# Designing a minibinder for an archaeal MarR-type protein

The target is an HTH marR-type domain-containing protein from Archaea.

Target sequence: MLEAVIGILGRSVFPEDKLRDMVTKYKKNPEQYVRGYNLCDGEHAVIDIAKEIGVAGPTLSPILTDWKDRGIIYEVTKTGGKFYRKLYKLEEKHREQSNEDKVPKPTPTSESALAEQPEKTPSIDN

Starting binder sequence: SNALLRFKFEFDKNNNVTKLDIKISKEAGISKKEVRRNAKEIYKIVKDYVKVPGTEIKITFAGVGEVLIITIDKNGKATAVVKPAGN

Computed backbone of the complex, before any changes:
């Protein structure tokens, strides 16, 4: 019930085009952040959202803080941490609709993998 | 703290929300017409779903100086009032 009230006000204060712009502004991969926004359902921790959309947690955490400070998500108190909820769902448009006859993606996993093992050597011990 | 939309929740002993206080800044640009539209739509939601007597939803539209107040009475009846801010 209260989510519905907040959704009505959210659409009034932030019409869909404005909300989408705020979520995606200056992002190289705007649709991953639309997915990230929609995953703010009060049930996903920041780490889980980051993993789902393919960004590092330290990259996503300040973005969620900025969204909260702008009023486009709100904090939900739950056992075990800090969770966020969107005002309302944004339409997701192009994630996999353009696979009419084109080749399947051969290897979607490579860009972060090549930064490999900076974490493999954690010892700046000195 | 420049958010266009801010929320504050209060809860009873059973974790039911008893007060929802929402502030909408003047920078949100909400017109008086939009206040009345929001009042209608929110009232429809609240009257159909809210069963907890004494629940209050207060929405301050700073840009037009108006407050929407929705309350649930002892009989579970919802009322919605739009009035000037500052009483």
């Amino acid at each position: 019930m209260l989510e519905a009230v907040i959704g009505i006000l959210g659409r009034s204060v932030f019409p869909e085009d404005k909300l989408r712009d705020m979520v995606t502004k200056y992002k190289k991969n705007p649709e991953q952040y639309v997915r990230g926004y929609n995953l703010c359902d009060g049930e996903h921790a920041v780490i889980d959202i980051a993993k789902e959309i393919g960004v590092a947690g330290p990259t996503l955490s300040p973005i969620l803080t900025d969204w909260k400070d702008r009023g486009i998500i709100y904090e939900v108190t739950k056992t075990g941490g800090k969770f966020y909820r969107k005002l309302y769902k944004l339409e997701e448009k192009h994630r996999e609709q353009s696979n009419e006859d084109k080749v399947p993606k051969p290897t979607p996993t490579s860009e972060s993998a090549l930064a490999e093992q900076p974490e493999k050597t954690p010892s700046i011990d000195n | 703290s420049n958010a266009l939309l801010r929320f504050k929740f209060e809860f009873d002993k059973n974790n039911n929300v008893t007060k929802l206080d929402i502030k909408i800044s003047k920078e949100a640009g909400i017109s008086k017409k939009e206040v009345r539209r929001n009042a209608k739509e929110i009232y429809k939601i609240v009257k159909d779903y809210v069963k907890v007597p004494g629940t209050e939803i207060k929405i301050t539209f700073a840009g037009v100086g108006e407050v929407l107040i929705i309350t649930i009475d002892k009989n579970g009846k919802a009322t919605a009032v739009v009035k000037p801010a500052g009483n």

All structures and binding effects here are computed estimates that would need confirming by experiment.

## Mutant 1: Positions 3 and 5

Predicted affinity after substituting A to D at position 3 and L to K at position 5 is sharply reduced. In the starting binder, loop residue A3 rests against target R70, and L5, in the first strand, meets target F14 and L87. The mutant has no reliable bound pose. A charged lysine plausibly suits that hydrophobic patch poorly, but either substitution could be responsible. The starting design remains the baseline.

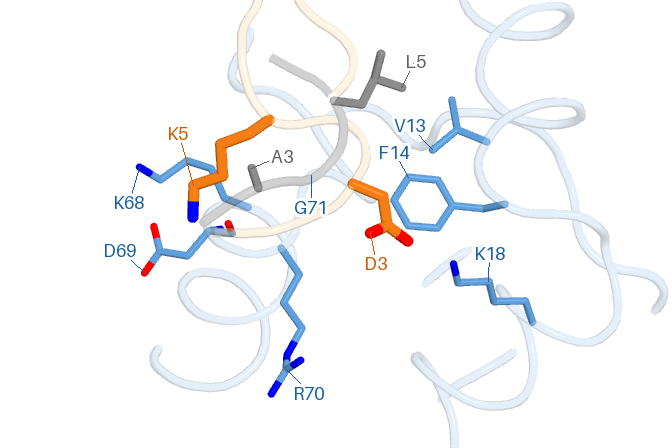
A3D and L5K, laid onto the baseline pose near target F14 and R70, with old side chains gray, new ones orange and target residues blue. The close-ups each come from a single predicted structure, whose polar contacts are dashed; some don't hold up in repeat predictions, and the text doesn't count them.

## Mutant 2: Positions 3 and 30

The modelled outcome of A to P at position 3 with I to V at position 30 is a loss of target engagement. Proline only grazes target D69, R70 and G71. In another binder loop, I30 lies against target S12 and V13, which the shorter valine hardly reaches. Both contacts loosen, so neither can be singled out, and the pair is discarded.

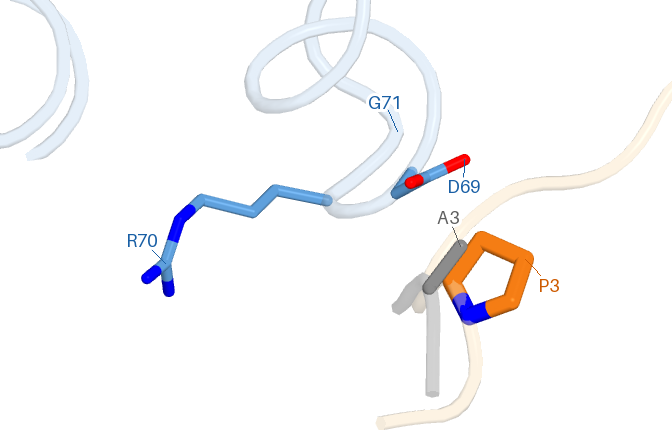
A3P beside target D69, R70 and G71.

## Mutant 3: Position 45

The variant with I to F at position 45 is predicted to keep about the same affinity. In the binder's helix, I45 covers target A4 and I8, whereas the ring covers M1 and A4. Binder I57 gains contact with target V5, while binder A3 loses target R70. These exchanges appear to balance, and the baseline stands.

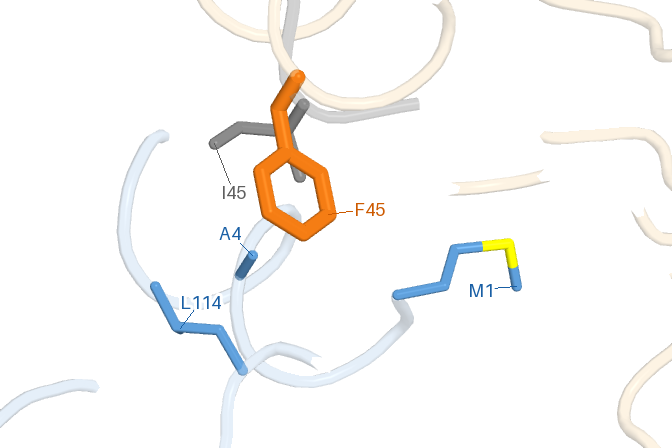
I45F near target M1 and A4, with the old binder laid onto the new pose.

## Mutant 4: Positions 38 and 41

Introduced together, N to A at position 38 and E to I at position 41 are a large setback for predicted binding. Both lie in the binder's helix. N38 touches target L9 and hydrogen-bonds to target S12, while alanine holds no lasting contact. Isoleucine meets target I8 just as E41 does. The lost hydrogen bond is a likely cause, although it is not tested alone. Neither substitution is kept.

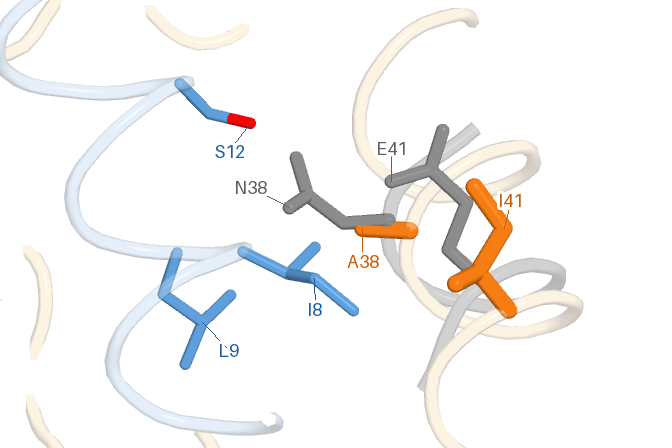
N38A and E41I with target I8, L9 and S12.

## Mutant 5: Position 59

Computed affinity after I to V at position 59 is improved. This residue in the binder's third strand contacts target L9 in either form. Elsewhere, binder V46 gains target M1 and binder F9 loses target I6. Removing one methyl group may let the target helix settle more comfortably while preserving a branched side chain suited to a strand. This mutant becomes the baseline.

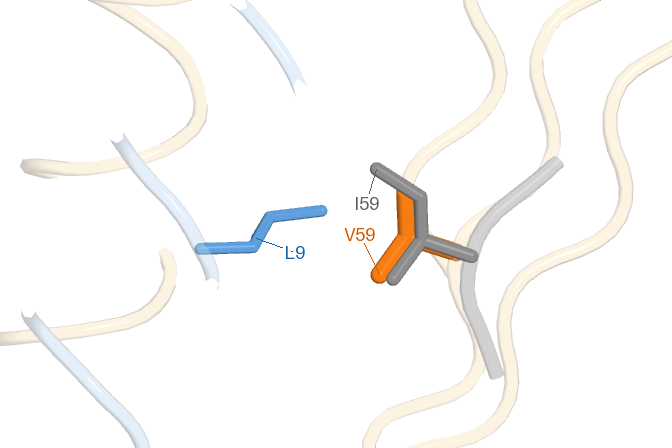
I59V beside target L9.

## Mutant 6: Position 22

The expected outcome of I to V at position 22 is a further improvement in target engagement. From the binder's second strand, valine maintains the contact with target L9. Binder F9 recovers target I6, while binder F61 loses target L9. Two successive gains from trimming isoleucine suggest that the pocket around this target leucine was slightly crowded. The baseline now carries V22 and V59.

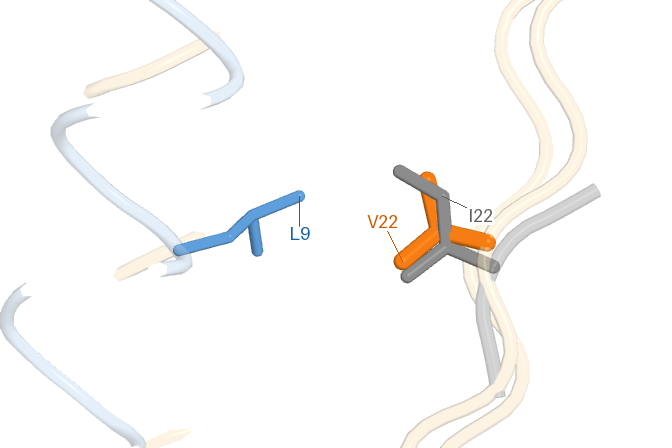
I22V beside target L9.

## Mutant 7: Positions 5 and 45

The variant with L to I at position 5 and I to F at position 45 gains predicted affinity. In the baseline, binder L5 touches target V13, F14 and L87. Isoleucine trades L87 for L9, concentrating its contacts along the target's first helix. Binder F45 again exchanges target I8 for M1 and retains A4.

Since F45 alone was neutral in mutant 3, position 5 may supply the gain, but that comparison used a different baseline. Both substitutions are carried forward.

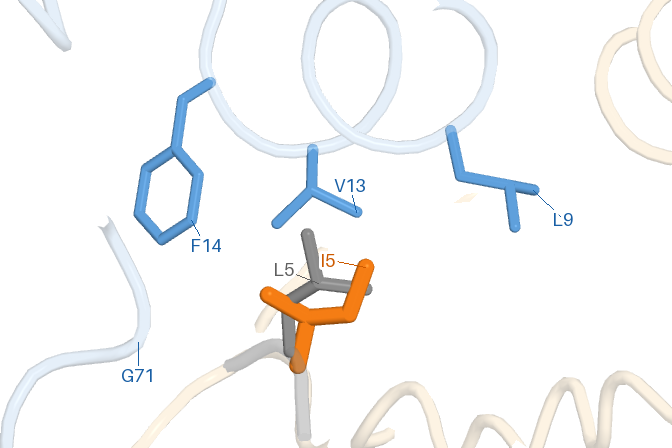
L5I near target L9, V13 and F14, with the old binder laid onto the new pose.

## Mutant 8: Position 3

Introduced into this binder, A to E at position 3 is a predicted setback for binding. Alanine sits against target R70, while glutamate only brushes D69, R70 and G71. An acid might seem a natural partner for arginine, but the target's D69 is also close and could repel it. With mutants 1 and 2, this suggests that a small, neutral, unconstrained residue fits best. The baseline retains A3.

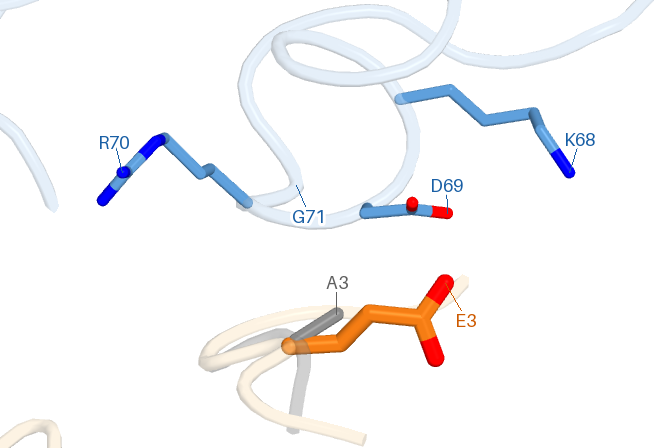
A3E near target D69, R70 and G71, with the old binder laid onto the new pose.

## Mutant 9: Position 1

Modelled affinity after S to M at position 1 is reduced. In the baseline, the binder's terminal serine hydrogen-bonds to the backbone of target D69. Methionine has no hydroxyl and makes only glancing contact with target R70, which probably cannot replace that polar anchor. Serine stays.

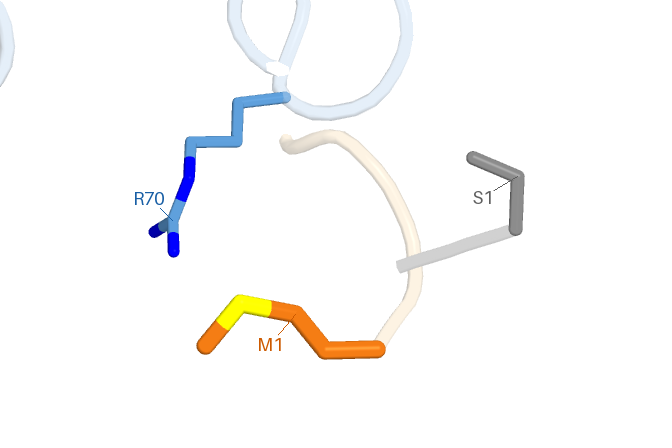
S1M near target R70, with the old binder laid onto the new pose.

## Mutant 10: Position 42

The computed outcome of I to M at position 42 is essentially no change in target engagement. Both side chains reach from the binder's helix to target V5, I8 and L9. Flexible methionine apparently covers this nonpolar surface about as well as branched isoleucine does. The baseline keeps I42.

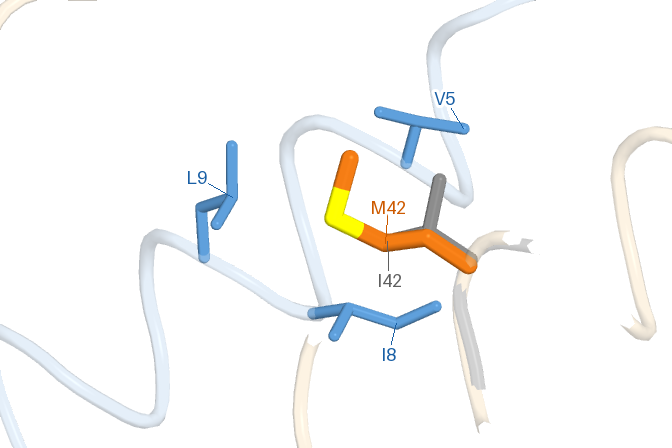
I42M with target V5, I8 and L9.

## Mutant 11: Positions 20 and 37

The variant with L to E at position 20 and R to L at position 37 loses much of its predicted affinity. Binder L20, in the second strand, nestles against target L2 and I6, whereas helix residue R37 has no consistent partner on the target. No dependable pose emerges for the mutant. Placing a carboxylate among hydrophobic side chains is the more obvious liability, though position 37 may contribute. Both substitutions are dropped.

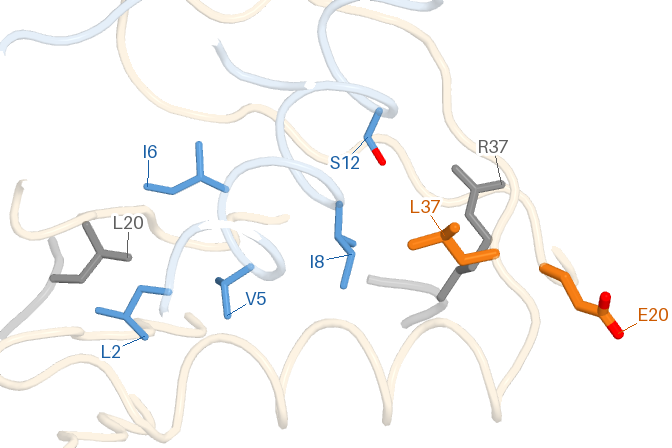
L20E and R37L, laid onto the baseline pose near target L2, I6, I8 and S12.

## Mutant 12: Position 45

Introduced into the baseline, F to S at position 45 is roughly neutral for predicted binding. The ring's contacts with target M1 and A4 give way to faint ones with A4 and I8. Isoleucine, phenylalanine and serine each fare similarly in single substitutions here, so this packing seems to contribute little. F45 remains.

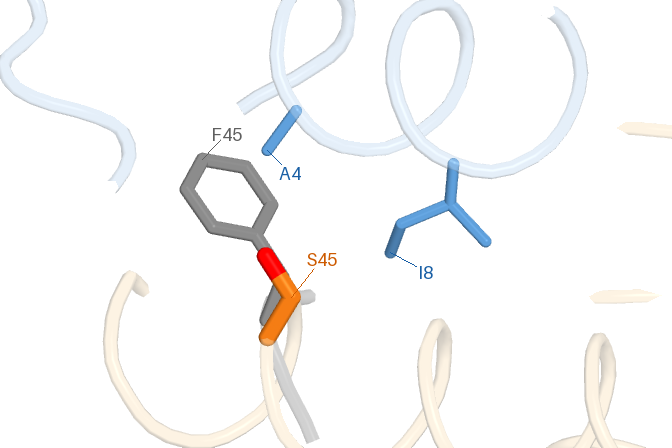
F45S near target A4 and I8, with the old binder laid onto the new pose.

## Mutant 13: Position 11

Expected affinity after F to M at position 11 is about unchanged. Neither side chain, in the binder's first strand, makes sustained contact with the target, so there is presumably little at the interface to gain or lose. The substitution is not adopted.

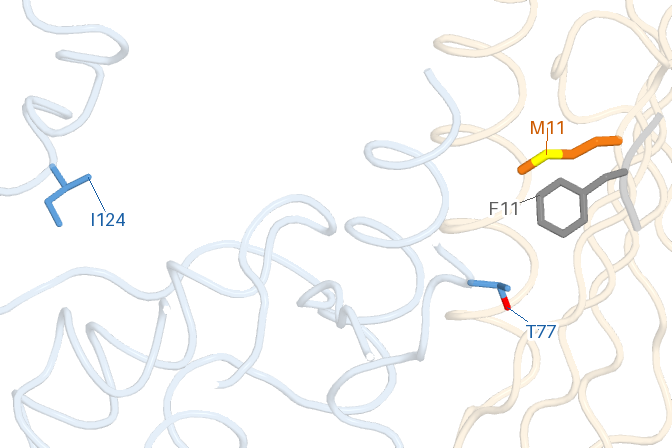
F11M with target T77 and I124.

## Mutant 14: Positions 20 and 38

The predicted outcome of L to V at position 20 with N to A at position 38 is a large loss of target engagement. Valine keeps target L2 but no longer reaches I6. Alanine gives up the hydrogen bond to target S12 and only skims I8, L9 and S12. Meanwhile, target L2 gains binder F9 and loses binder I57.

Both mutants containing A38 fare badly, which points toward the asparagine, but each carries a second substitution. The baseline is unchanged.

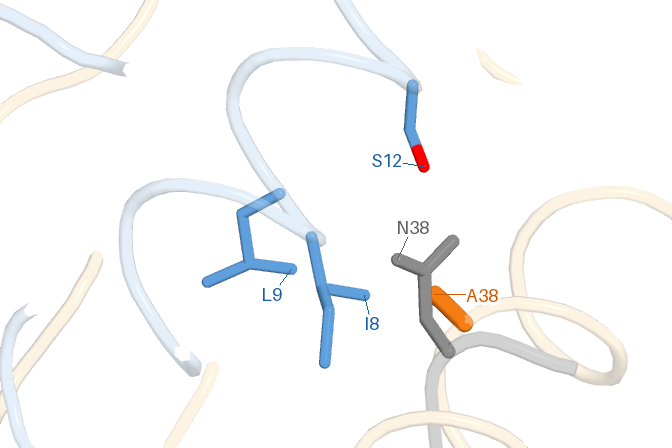
N38A beside target I8, L9 and S12.

## Mutant 15: Position 9

The variant with F to V at position 9 loses modelled affinity by a wide margin. From the binder's first strand, F9 bridges target I6 and Y74, while valine touches only L2. Binder V17 picks up target M1 and binder L20 picks up target V5, but binder I57 loses target L2. The ring's reach across the target's helix and strand seems hard to replace, and F9 is retained.

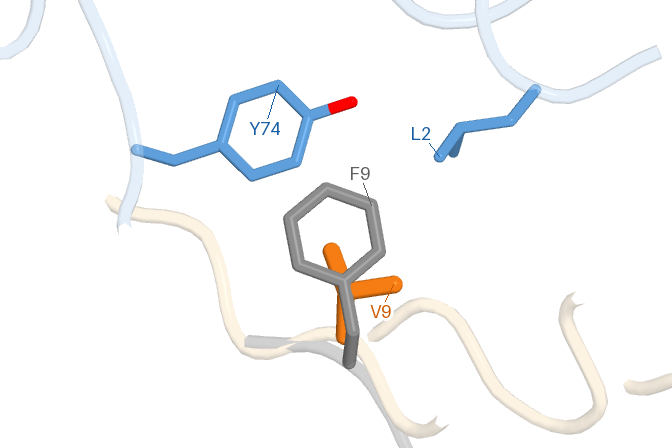
F9V near target L2 and Y74, with the old binder laid onto the new pose.

## Mutant 16: Positions 24 and 37

Introduced as a pair, I to P at position 24 and R to K at position 37 are a major setback for computed binding. Position 24 still meets target V13, and position 37 still lacks a stable target contact. Binder I5 loses target L9, but the contacts hardly explain so large a drop. Proline lacks a backbone NH and may distort the binder's second strand, although its effect is not isolated. The pair is discarded.

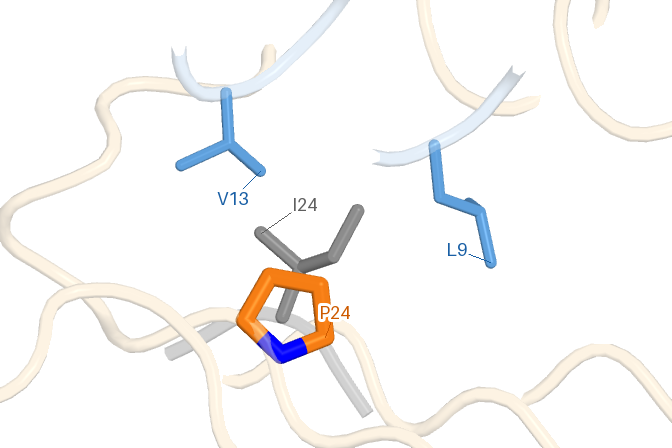
I24P with target L9 and V13.

## Mutant 17: Positions 22 and 30

Predicted affinity after V to F at position 22 and I to T at position 30 is greatly reduced. The ring extends beyond target L9 to V5 and I6, while the more polar threonine lets go of target S12 and V13. Target L2 again gains binder F9 and loses binder I57.

Crowding at position 22 would agree with mutant 6, and lost loop packing with mutant 2. Either or both may outweigh the added contacts, and the baseline stands.

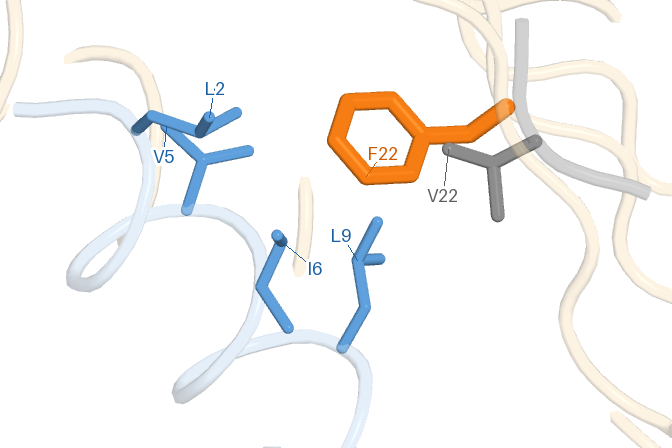
V22F with target L2, V5, I6 and L9.

## Mutant 18: Position 1

The modelled outcome of S to Y at position 1 is a loss of target engagement. Serine's hydrogen bond to the backbone of target D69 disappears, leaving tyrosine in marginal contact with that residue. Tyrosine has a hydroxyl, but probably holds it too far out. As with methionine, a longer side chain does not reproduce the anchor, so S1 stays.

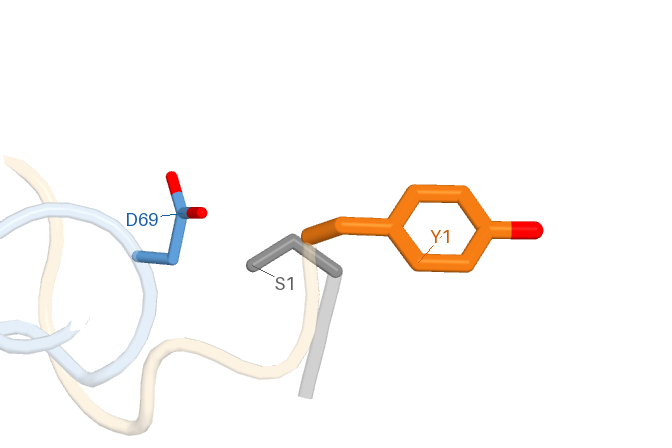
S1Y beside target D69.

## What the target asks of a binder

The best design is mutant 7, which differs from the start by L5I, I22V, I45F and I59V. Its predicted binding is far better than the starting binder's, and its interface is modelled with confidence.

Final binder sequence: SNALIRFKFEFDKNNNVTKLDVKISKEAGISKKEVRRNAKEIYKFVKDYVKVPGTEIKVTFAGVGEVLIITIDKNGKATAVVKPAGN

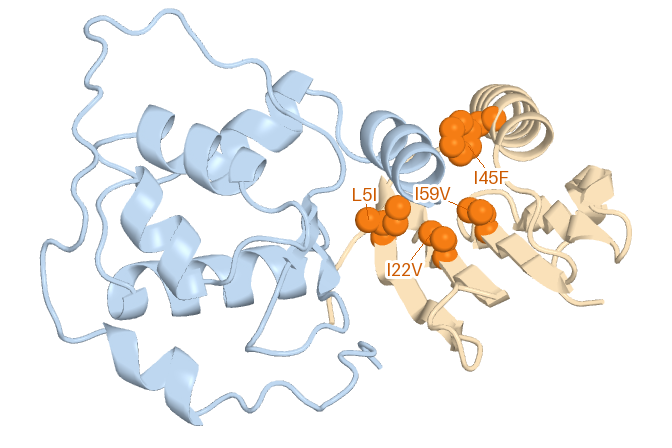
The final complex, with the target pale blue, the binder pale orange and side chains that differ from the start as orange spheres.

The predictions favor a closely fitted hydrophobic surface around the target's first helix. Target L9 is central, meeting binder I5, V22, N38, I42, V59 and F61. Valine is preferred to isoleucine at binder positions 22 and 59, whereas position 9 favors a large ring spanning target I6 and Y74, alongside binder F7. Paired substitutions suggest, less firmly, keeping aliphatic side chains at binder positions 5, 20, 24 and 30 to cover target L2, I6, V13 and F14.

At the edges, the predictions favor binder S1 for its hydrogen bond to the target D69 backbone, A3 against target R70, and probably N38 for its hydrogen bond to target S12. Binder positions 11 and 42 tolerate methionine, and position 45 accepts widely different sizes.

The models disfavor long side chains at binder position 1, glutamate at position 3 and shrinking position 9. Charges on the hydrophobic face, proline in the second strand and bulk at position 22 also look best avoided, though each is tested only alongside another substitution.